# Antibody swaps against an ABM domain-containing protein

The target is a bacterial ABM domain-containing protein: MSKKLSIIRFKPKPEHYDDFLQDVIENGKEREPGTHFVMKKDDEVIAIVIRDSEGFEQSAQDGVVNWLDERRPMLQEFDPVNRHTIPMTGDLIE

The starting antibody Fv, numbered sequentially along each chain: VH: EVQLLESGGGLVQPGGSLRLSCAASGLTFSRYPMTWVRQAPGKGLEWVSGIRRSGSITYYADSVKGRFTISRDNSKNTLYLQMNSLRAEDTAVYYCAKHGYGSFAIDYWGQGTLVTVSS VL: DIQMTQSPSSLSASVGDRVTITCRSSQGISRLLAWYQQKPEKAPQSLIYAASRLQSGVPSRFSGSGSGTDFTLTISNLQPEDFATYYCQQYYSRRGTFGGGTKVEIK

Backbone model:
Amino acid sequence: MSKKLSIIRFKPKPEHYDDFLQDVIENGKEREPGTHFVMKKDDEVIAIVIRDSEGFEQSAQDGVVNWLDERRPMLQEFDPVNRHTIPMTGDLIE
Amino acid sequence: EVQLLESGGGLVQPGGSLRLSCAASGLTFSRYPMTWVRQAPGKGLEWVSGIRRSGSITYYADSVKGRFTISRDNSKNTLYLQMNSLRAEDTAVYYCAKHGYGSFAIDYWGQGTLVTVSS
Amino acid sequence: DIQMTQSPSSLSASVGDRVTITCRSSQGISRLLAWYQQKPEKAPQSLIYAASRLQSGVPSRFSGSGSGTDFTLTISNLQPEDFATYYCQQYYSRRGTFGGGTKVEIK
């Protein structure tokens, strides 16, 4: 019954910013209402996702990795460790 | 089962126009990006144009940019390619192709419609 | 645009053979490469995506490998239905270019 909250930061290349922003928006269209948000901030696009703990690990491995891999050419790296994303995930406290 | 059925091909003179349609069934059409790929007689495959699931952003090969317009009507499950200022080198079979969910890779192809541009 | 070079342009093989087709890109494309099969007078069919992942329903005798600029499609135990033309495509960019094709003919 516990929920996780993830904040994922992306830094699209300037020429791909609008294209990538739309990708993030479209990726959230199939999610439960009120569980996916998209924020524009400076040169970043930030996805905010709420999901059940049980489904989180399965979804993150199978879908998000393939989705991200196809989109890495549109993104700038933050640094060698994080590369194309800076994720933060924790327990949602309600 | 997924079906993609192209129509609207035919014989047209250079400088003419033609509109291709691709009727989709057996899928939730509005979920998927779509692409047109063409193949000249006896030749290989050539990417022509792509469109996002919403229709808001479109992409074109340099060889067709400014002459071709891709569009879609999600309420009619139909993809379109408006071809203007046609040239002999546009002669090809035109395939409608479907991407996977959230993917740039093509996972399903229509049967194609032949466009012949001949003076 | 990213150029894709396939080799060979054609090959002859017998049922039961192992054949290998190569595809090279003009720049790094990571693993963002697909393979398609096209039989004469037919539409292409999707075989492999992400360089090595089989599309649903594709027999396990097909396999793909590679990353960066050099990619291979391998058909083990070639069957009569595998005689066709094979194309690679990069989808590293949204302007996904195709290789020139490899025709696999029965010997």

Every structure and binding outcome here is computed rather than measured.

## Heavy-chain Arg31→Lys and Ala105→Val

Arg31, in CDR-H1, forms a salt bridge with target Glu30, while Ala105, in CDR-H3, grazes target Glu70. What happens to binding with lysine and valine there?

It is predicted to improve, and this candidate becomes the current lead. Lys31 loses the bridge and Val105 still only grazes the target, so the contacts do not explain the gain.

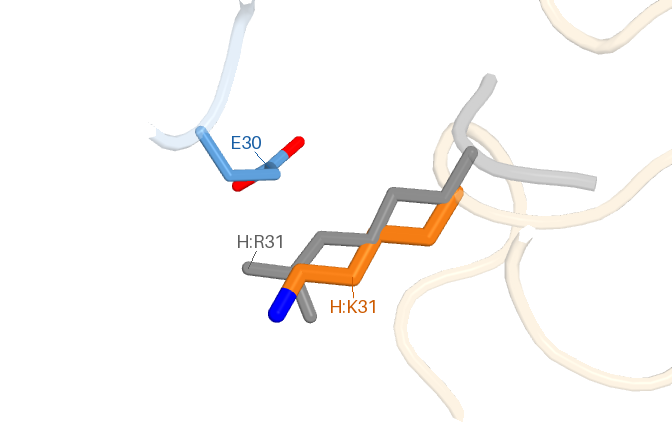
Heavy-chain Arg31→Lys beside target Glu30, with the old side chain gray, the new one orange and the target blue. Here and below, any dashes link polar atoms that lie close in one sampled model; the text follows the consensus of the predictions, so the two can differ.

## Heavy-chain Arg52→Ile and Gly102→Ala

Arg52, in CDR-H2, bridges to target Asp19, Asp23 and Glu26. The backbone of Gly102 hydrogen-bonds to target Arg71. Is there any benefit from these swaps?

None: predicted binding is far worse, with no reliable pose. Isoleucine cannot balance that acidic cluster, a likely cause, though Ala102 may contribute.

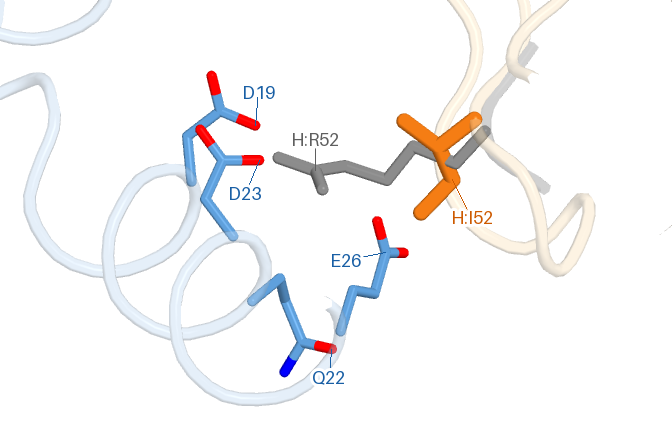
Heavy-chain Arg52→Ile, overlaid on the earlier pose, with target Asp19, Gln22, Asp23 and Glu26.

## Heavy-chain Ser54→Gly and Gly102→Lys

Ser54 brushes target Glu26, and Gly102 offers only its backbone bond. How would you characterise the effect of this pair?

Favourable: predicted binding improves, and both swaps join the current lead. Lys102 keeps the backbone bond and reaches target Asn27, hydrogen-bonding to its side chain and backbone. Heavy-chain Tyr101 also trades packing for a hydrogen bond to target Glu30. Lysine's reach plausibly helps, though Gly54, which makes no lasting contact, could matter too.

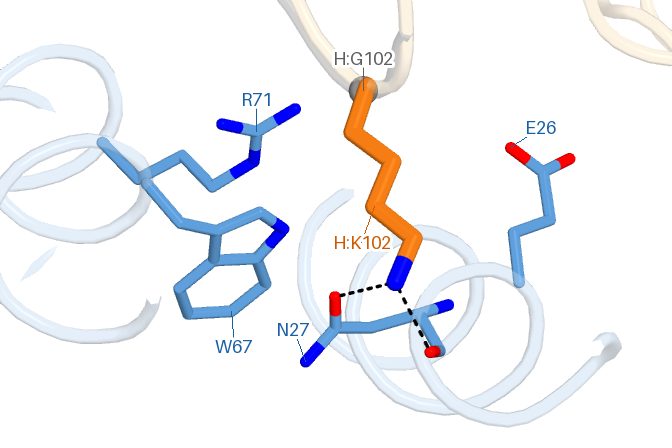
Heavy-chain Gly102→Lys with target Glu26, Asn27, Trp67 and Arg71.

## Heavy-chain Tyr59→His and light-chain Tyr91→Phe

Tyr59 hydrogen-bonds to target Asp19, and Tyr91, in CDR-L3, rests against target Glu70. Do these swaps improve binding?

No, they are predicted to weaken it. Both contacts survive, although light-chain Arg94 stops packing against target Asp19. The contacts offer little explanation for the loss.

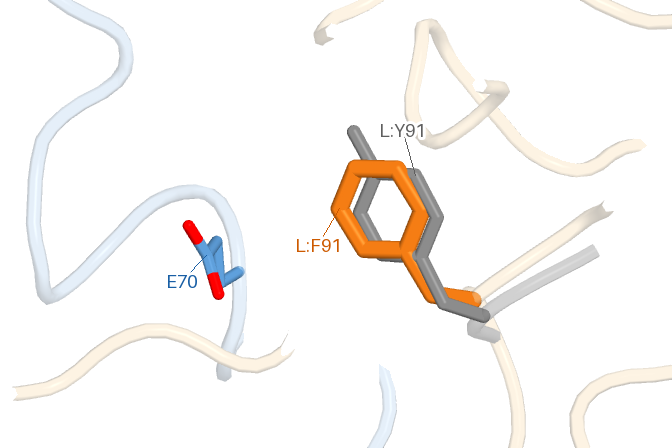
Light-chain Tyr91→Phe beside target Glu70.

## Heavy-chain Phe104→Ala and light-chain Leu32→Ala

Phe104 lies against target Glu70, Arg71 and Met74, its backbone bonded to Glu70. Leu32, in CDR-L1, touches target Glu70 and Pro73. Would the double alanine candidate beat the current lead?

No, it is a large predicted step backward, without a dependable pose. Trimming both side chains probably removes much of the packing against this helix.

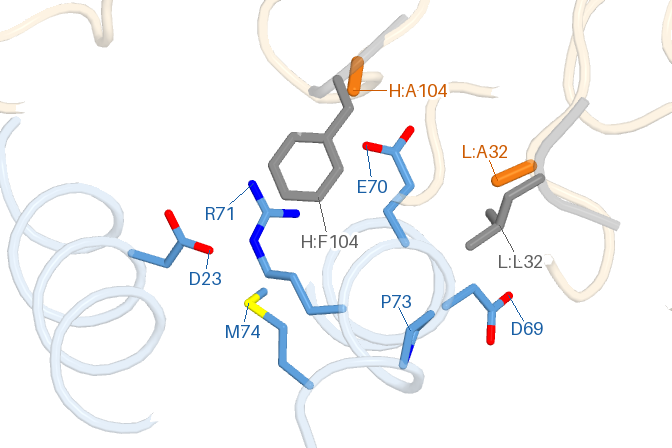
Heavy-chain Phe104→Ala and light-chain Leu32→Ala, overlaid on the earlier pose, near target Glu70, Arg71, Pro73 and Met74.

## Heavy-chain Arg53→Leu and light-chain Arg53→Lys

Heavy-chain Arg53 lies along target Glu26 and Lys29 and bridges to Glu30. Its light-chain namesake has no stable contact. Is binding preserved, improved or reduced?

Reduced, by prediction. Leucine keeps only the Glu26 contact. Light-chain Lys53 gains a hydrogen bond to target Asn66 and heavy-chain Lys31 now bridges to Glu30, but these apparently cannot replace the heavy-chain arginine.

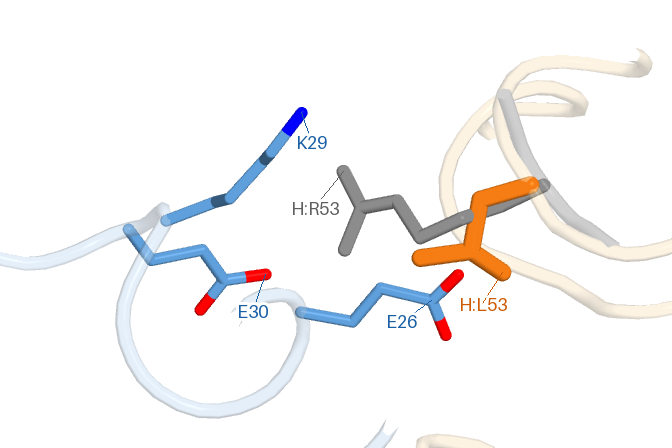
Heavy-chain Arg53→Leu with target Glu26, Lys29 and Glu30.

## Heavy-chain Arg53→Phe and Tyr101→Ile

Both original residues engage target Glu30, one by charge and one by hydrogen bond. What happens if both become hydrophobic?

Predicted binding gets much weaker, and no convincing pose emerges. Neither replacement can hydrogen-bond through its side chain, which probably leaves the carboxylate short of partners.

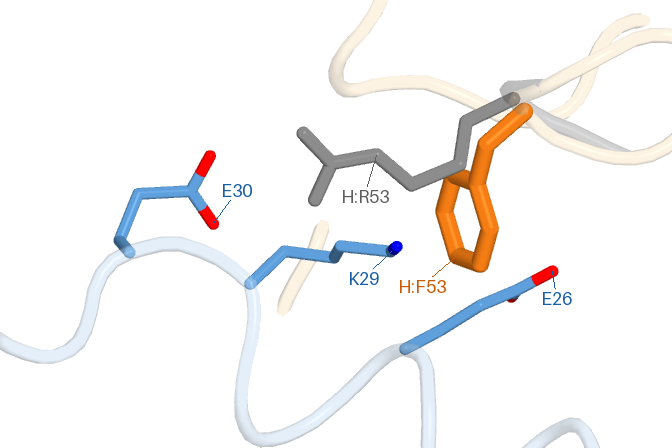
Heavy-chain Arg53→Phe, overlaid on the earlier pose, with target Glu26, Lys29 and Glu30.

## Heavy-chain Arg53→Ile and light-chain Leu32→Phe

Arg53 spans target Glu26, Lys29 and Glu30, while Leu32 meets target Glu70 and Pro73. Is anything gained here?

No, the pair is a predicted liability. Ile53 retains only Glu26. Phe32 extends to target Asp69, but heavy-chain Phe104 loses its packing against Glu70. The missing charge, crowding between the rings, or both may be responsible.

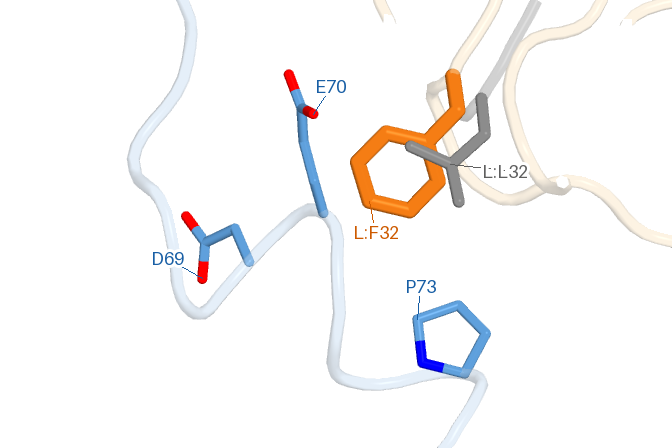
Light-chain Leu32→Phe with target Asp69, Glu70 and Pro73.

## Heavy-chain Lys31→Arg and light-chain Arg95→Pro

Lys31 leans against target Glu30 without a salt bridge, and Arg95 has no regular target partner. How would you judge these swaps?

Favourably: predicted binding improves, and both enter the current lead. Arg31 restores the bridge, while heavy-chain Tyr59 and Tyr101 gain packing and some packing elsewhere lapses. Pro95 makes no steady contact but might stiffen CDR-L3. Neither swap can claim sole credit.

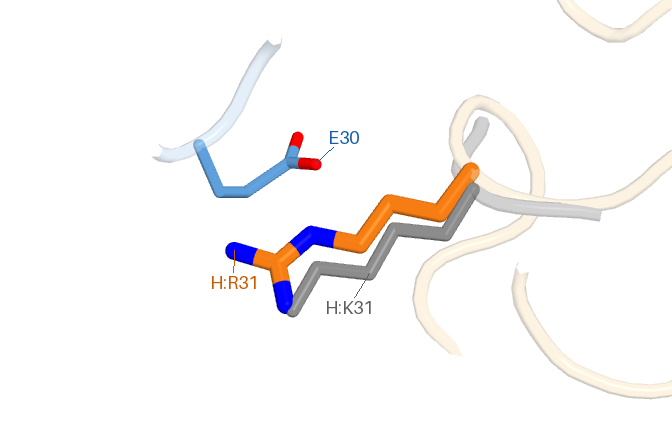
Heavy-chain Lys31→Arg beside target Glu30.

## Heavy-chain Arg31→Gly and Lys102→Asn

Arg31 pairs with target Glu30, and Lys102 holds target Asn27. Do shorter residues improve binding?

No, predicted binding worsens. Gly31 loses hold of the target, and Asn102 keeps only the backbone bond to target Arg71. Length seems useful at one or both positions.

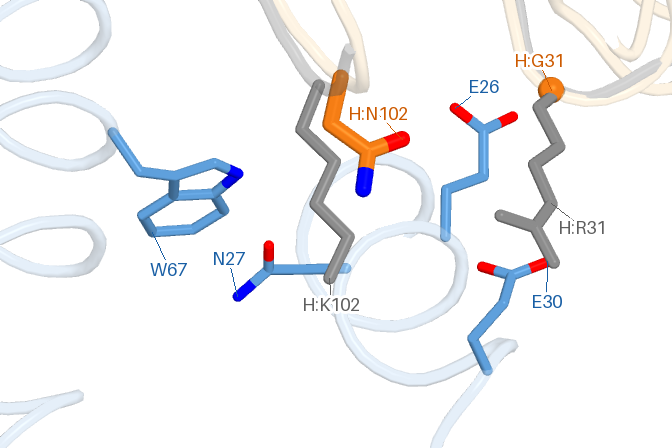
Heavy-chain Arg31→Gly and Lys102→Asn with target Glu26, Asn27, Glu30 and Trp67.

## Heavy-chain Ser103→Asn and light-chain Tyr91→Glu

Ser103 hydrogen-bonds to target Glu70, which Tyr91 also touches. Would you expect an improvement on the current lead?

The prediction is a long step backward, with no trustworthy pose. Glu91 would put negative charge beside target Glu70, and asparagine may be too large for serine's place.

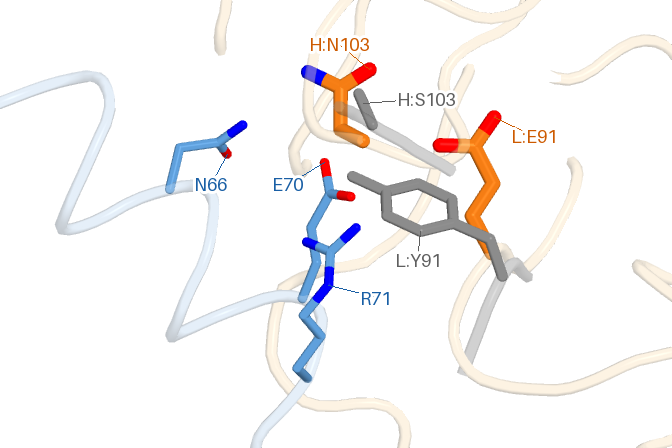
Heavy-chain Ser103→Asn and light-chain Tyr91→Glu, overlaid on the earlier pose, with target Asn66, Glu70 and Arg71.

## Heavy-chain Ile57→Val and light-chain Tyr92→Leu

Ile57 sits against target Gln22, and Tyr92 against target Pro73. Does binding hold, rise or fall?

It is predicted to fall sharply. Val57 hardly reaches Gln22, although Leu92 still meets Pro73. Heavy-chain Arg31 and Arg53 also lose some packing. Aromatic rings stack well on proline, so leucine may be a poorer partner despite keeping contact.

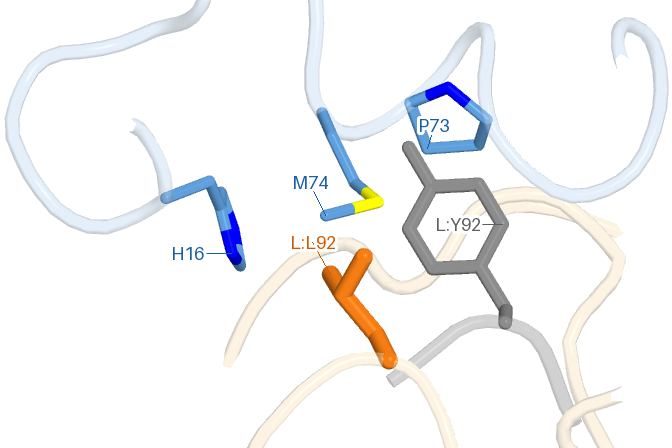
Light-chain Tyr92→Leu with target His16, Pro73 and Met74.

## Heavy-chain Tyr59→Lys and Tyr101→Arg

Tyr59 hydrogen-bonds and packs with target Asp19, as Tyr101 does with target Glu30. What happens with positive charges instead?

Predicted binding becomes far weaker. Both newcomers form salt bridges, but heavy-chain Arg31 loses its grip on Glu30. These acids already have arginine partners, so added charges may simply compete.

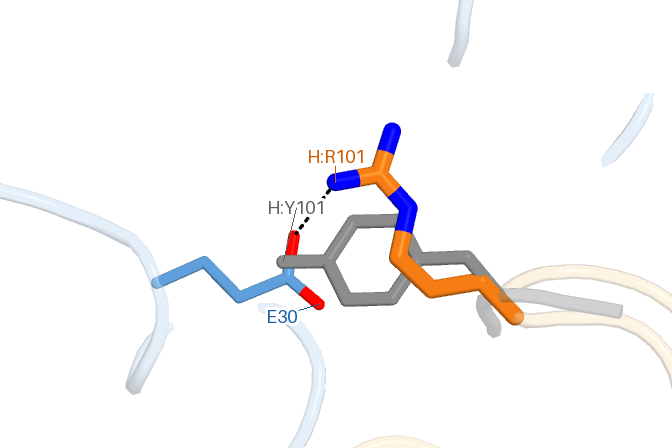
Heavy-chain Tyr101→Arg beside target Glu30.

## Heavy-chain Arg53→Gly and Tyr101→Phe

Arg53 bridges to target Glu30, and Tyr101 hydrogen-bonds to it. Does this pair bring any benefit?

None: it is predicted to hurt. Gly53 loses contact, while Phe101 keeps the packing but lacks the bonding hydroxyl. Again, Glu30 appears to need its polar partners.

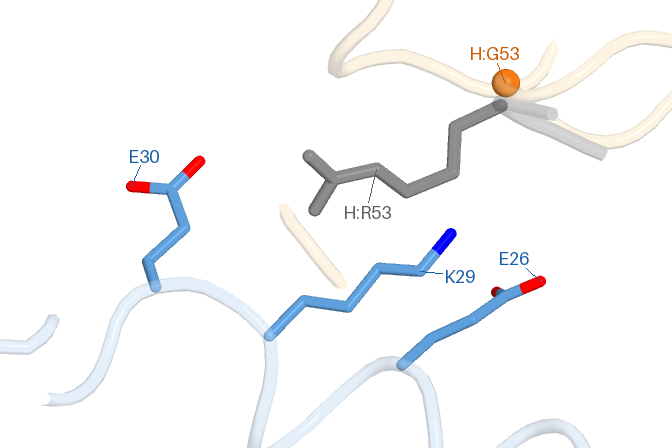
Heavy-chain Arg53→Gly with target Glu26, Lys29 and Glu30.

## Heavy-chain Phe104→Tyr and light-chain Leu32→His

Phe104 nestles against target Glu70 and Arg71, and Leu32 against Glu70 and Pro73. What is the effect of more polar side chains?

Strongly unfavourable in the prediction, with no settled pose. The added polar groups may be hard to bury in this patch.

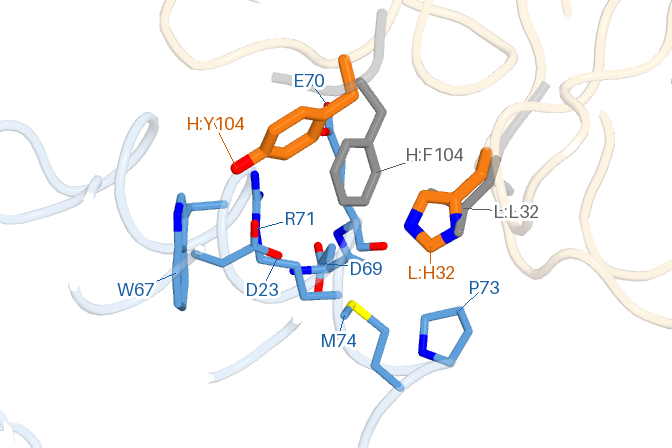
Heavy-chain Phe104→Tyr and light-chain Leu32→His, overlaid on the earlier pose, near target Trp67, Glu70, Arg71 and Pro73.

## Heavy-chain Phe104→Ala and light-chain Leu32→Ile

The same residues flank target Glu70. Does alanine paired with leucine's isomer improve binding?

No, predicted binding is far worse, and the pose is again uncertain. Keeping hydrophobic bulk at light-chain position 32 does not rescue Ala104. That suggests the ring matters, though isoleucine's different branching could also hurt.

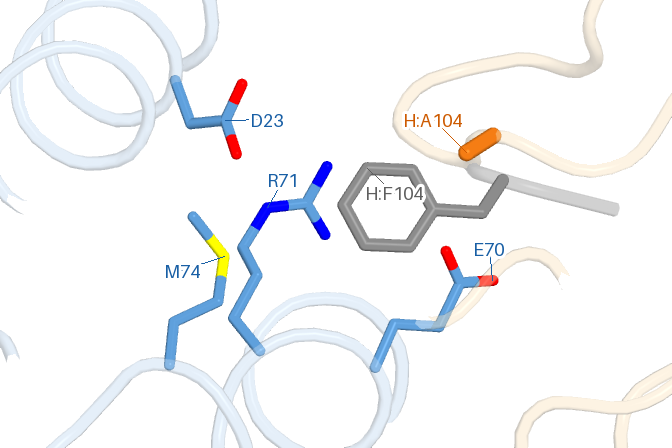
Heavy-chain Phe104→Ala with target Asp23, Glu70, Arg71 and Met74.

## Heavy-chain Ser103→Lys and light-chain Tyr92→Val

Ser103 bonds to target Glu70, and Tyr92 covers target Pro73. Is this candidate an advance on the current lead?

No, it is predicted to fall far behind. Despite its charge, Lys103 only skims Glu70. Val92 still touches Pro73, and heavy-chain Phe104 gains contact with target Asp23. The lost hydrogen bond and lost ring are both plausible causes.

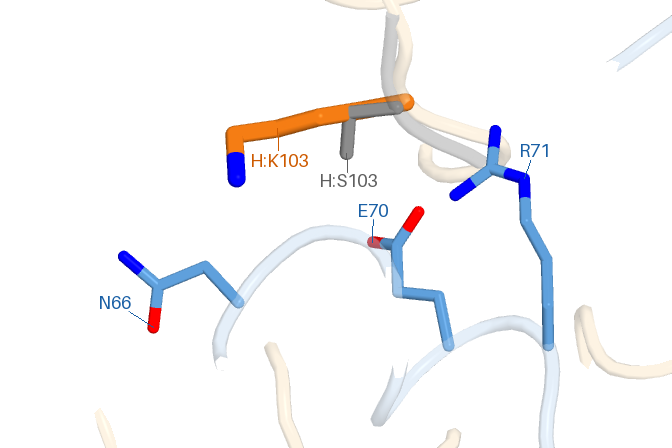
Heavy-chain Ser103→Lys with target Asn66, Glu70 and Arg71.

## What this target wants from a binder

The best design carries heavy-chain Ser54→Gly, Gly102→Lys and Ala105→Val with light-chain Arg95→Pro, and heavy-chain position 31 is arginine again. It is predicted to bind far better than the start, with a confidently modelled interface.

Its sequence is: VH: EVQLLESGGGLVQPGGSLRLSCAASGLTFSRYPMTWVRQAPGKGLEWVSGIRRGGSITYYADSVKGRFTISRDNSKNTLYLQMNSLRAEDTAVYYCAKHGYKSFVIDYWGQGTLVTVSS VL: DIQMTQSPSSLSASVGDRVTITCRSSQGISRLLAWYQQKPEKAPQSLIYAASRLQSGVPSRFSGSGSGTDFTLTISNLQPEDFATYYCQQYYSRPGTFGGGTKVEIK

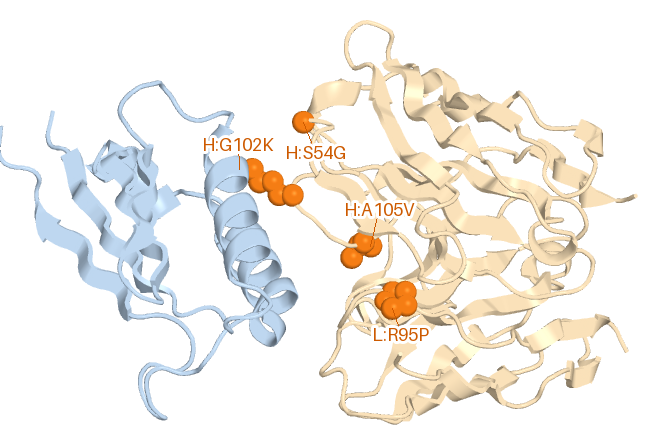
The whole final complex, target pale blue and binder pale orange, with side chains that differ from the start as orange spheres.

Because the swaps came in pairs, preferences at single positions are inferences. The predictions favor arginines facing the target's acids: heavy-chain Arg52 at Asp19, Asp23 and Glu26, light-chain Arg94 at Asp19, and heavy-chain Arg31 and Arg53 at Glu30. Alongside them, heavy-chain Tyr59 and Tyr101 supply packing and uncharged hydrogen bonds, while Lys102 reaches target Asn27 and Ile57 meets target Gln22.

Around target Glu70, Arg71 and Pro73, the predictions favor close fit: small, polar Ser103 and nonpolar Phe104 on the heavy chain, with Leu32, Tyr91 and Tyr92 on the light chain.

They argue against stripping the charge from heavy-chain Arg52 or Arg53, shrinking the packing residues, making the nonpolar ones polar, placing an acid beside target Glu70, or adding positive charge where an acid already has partners.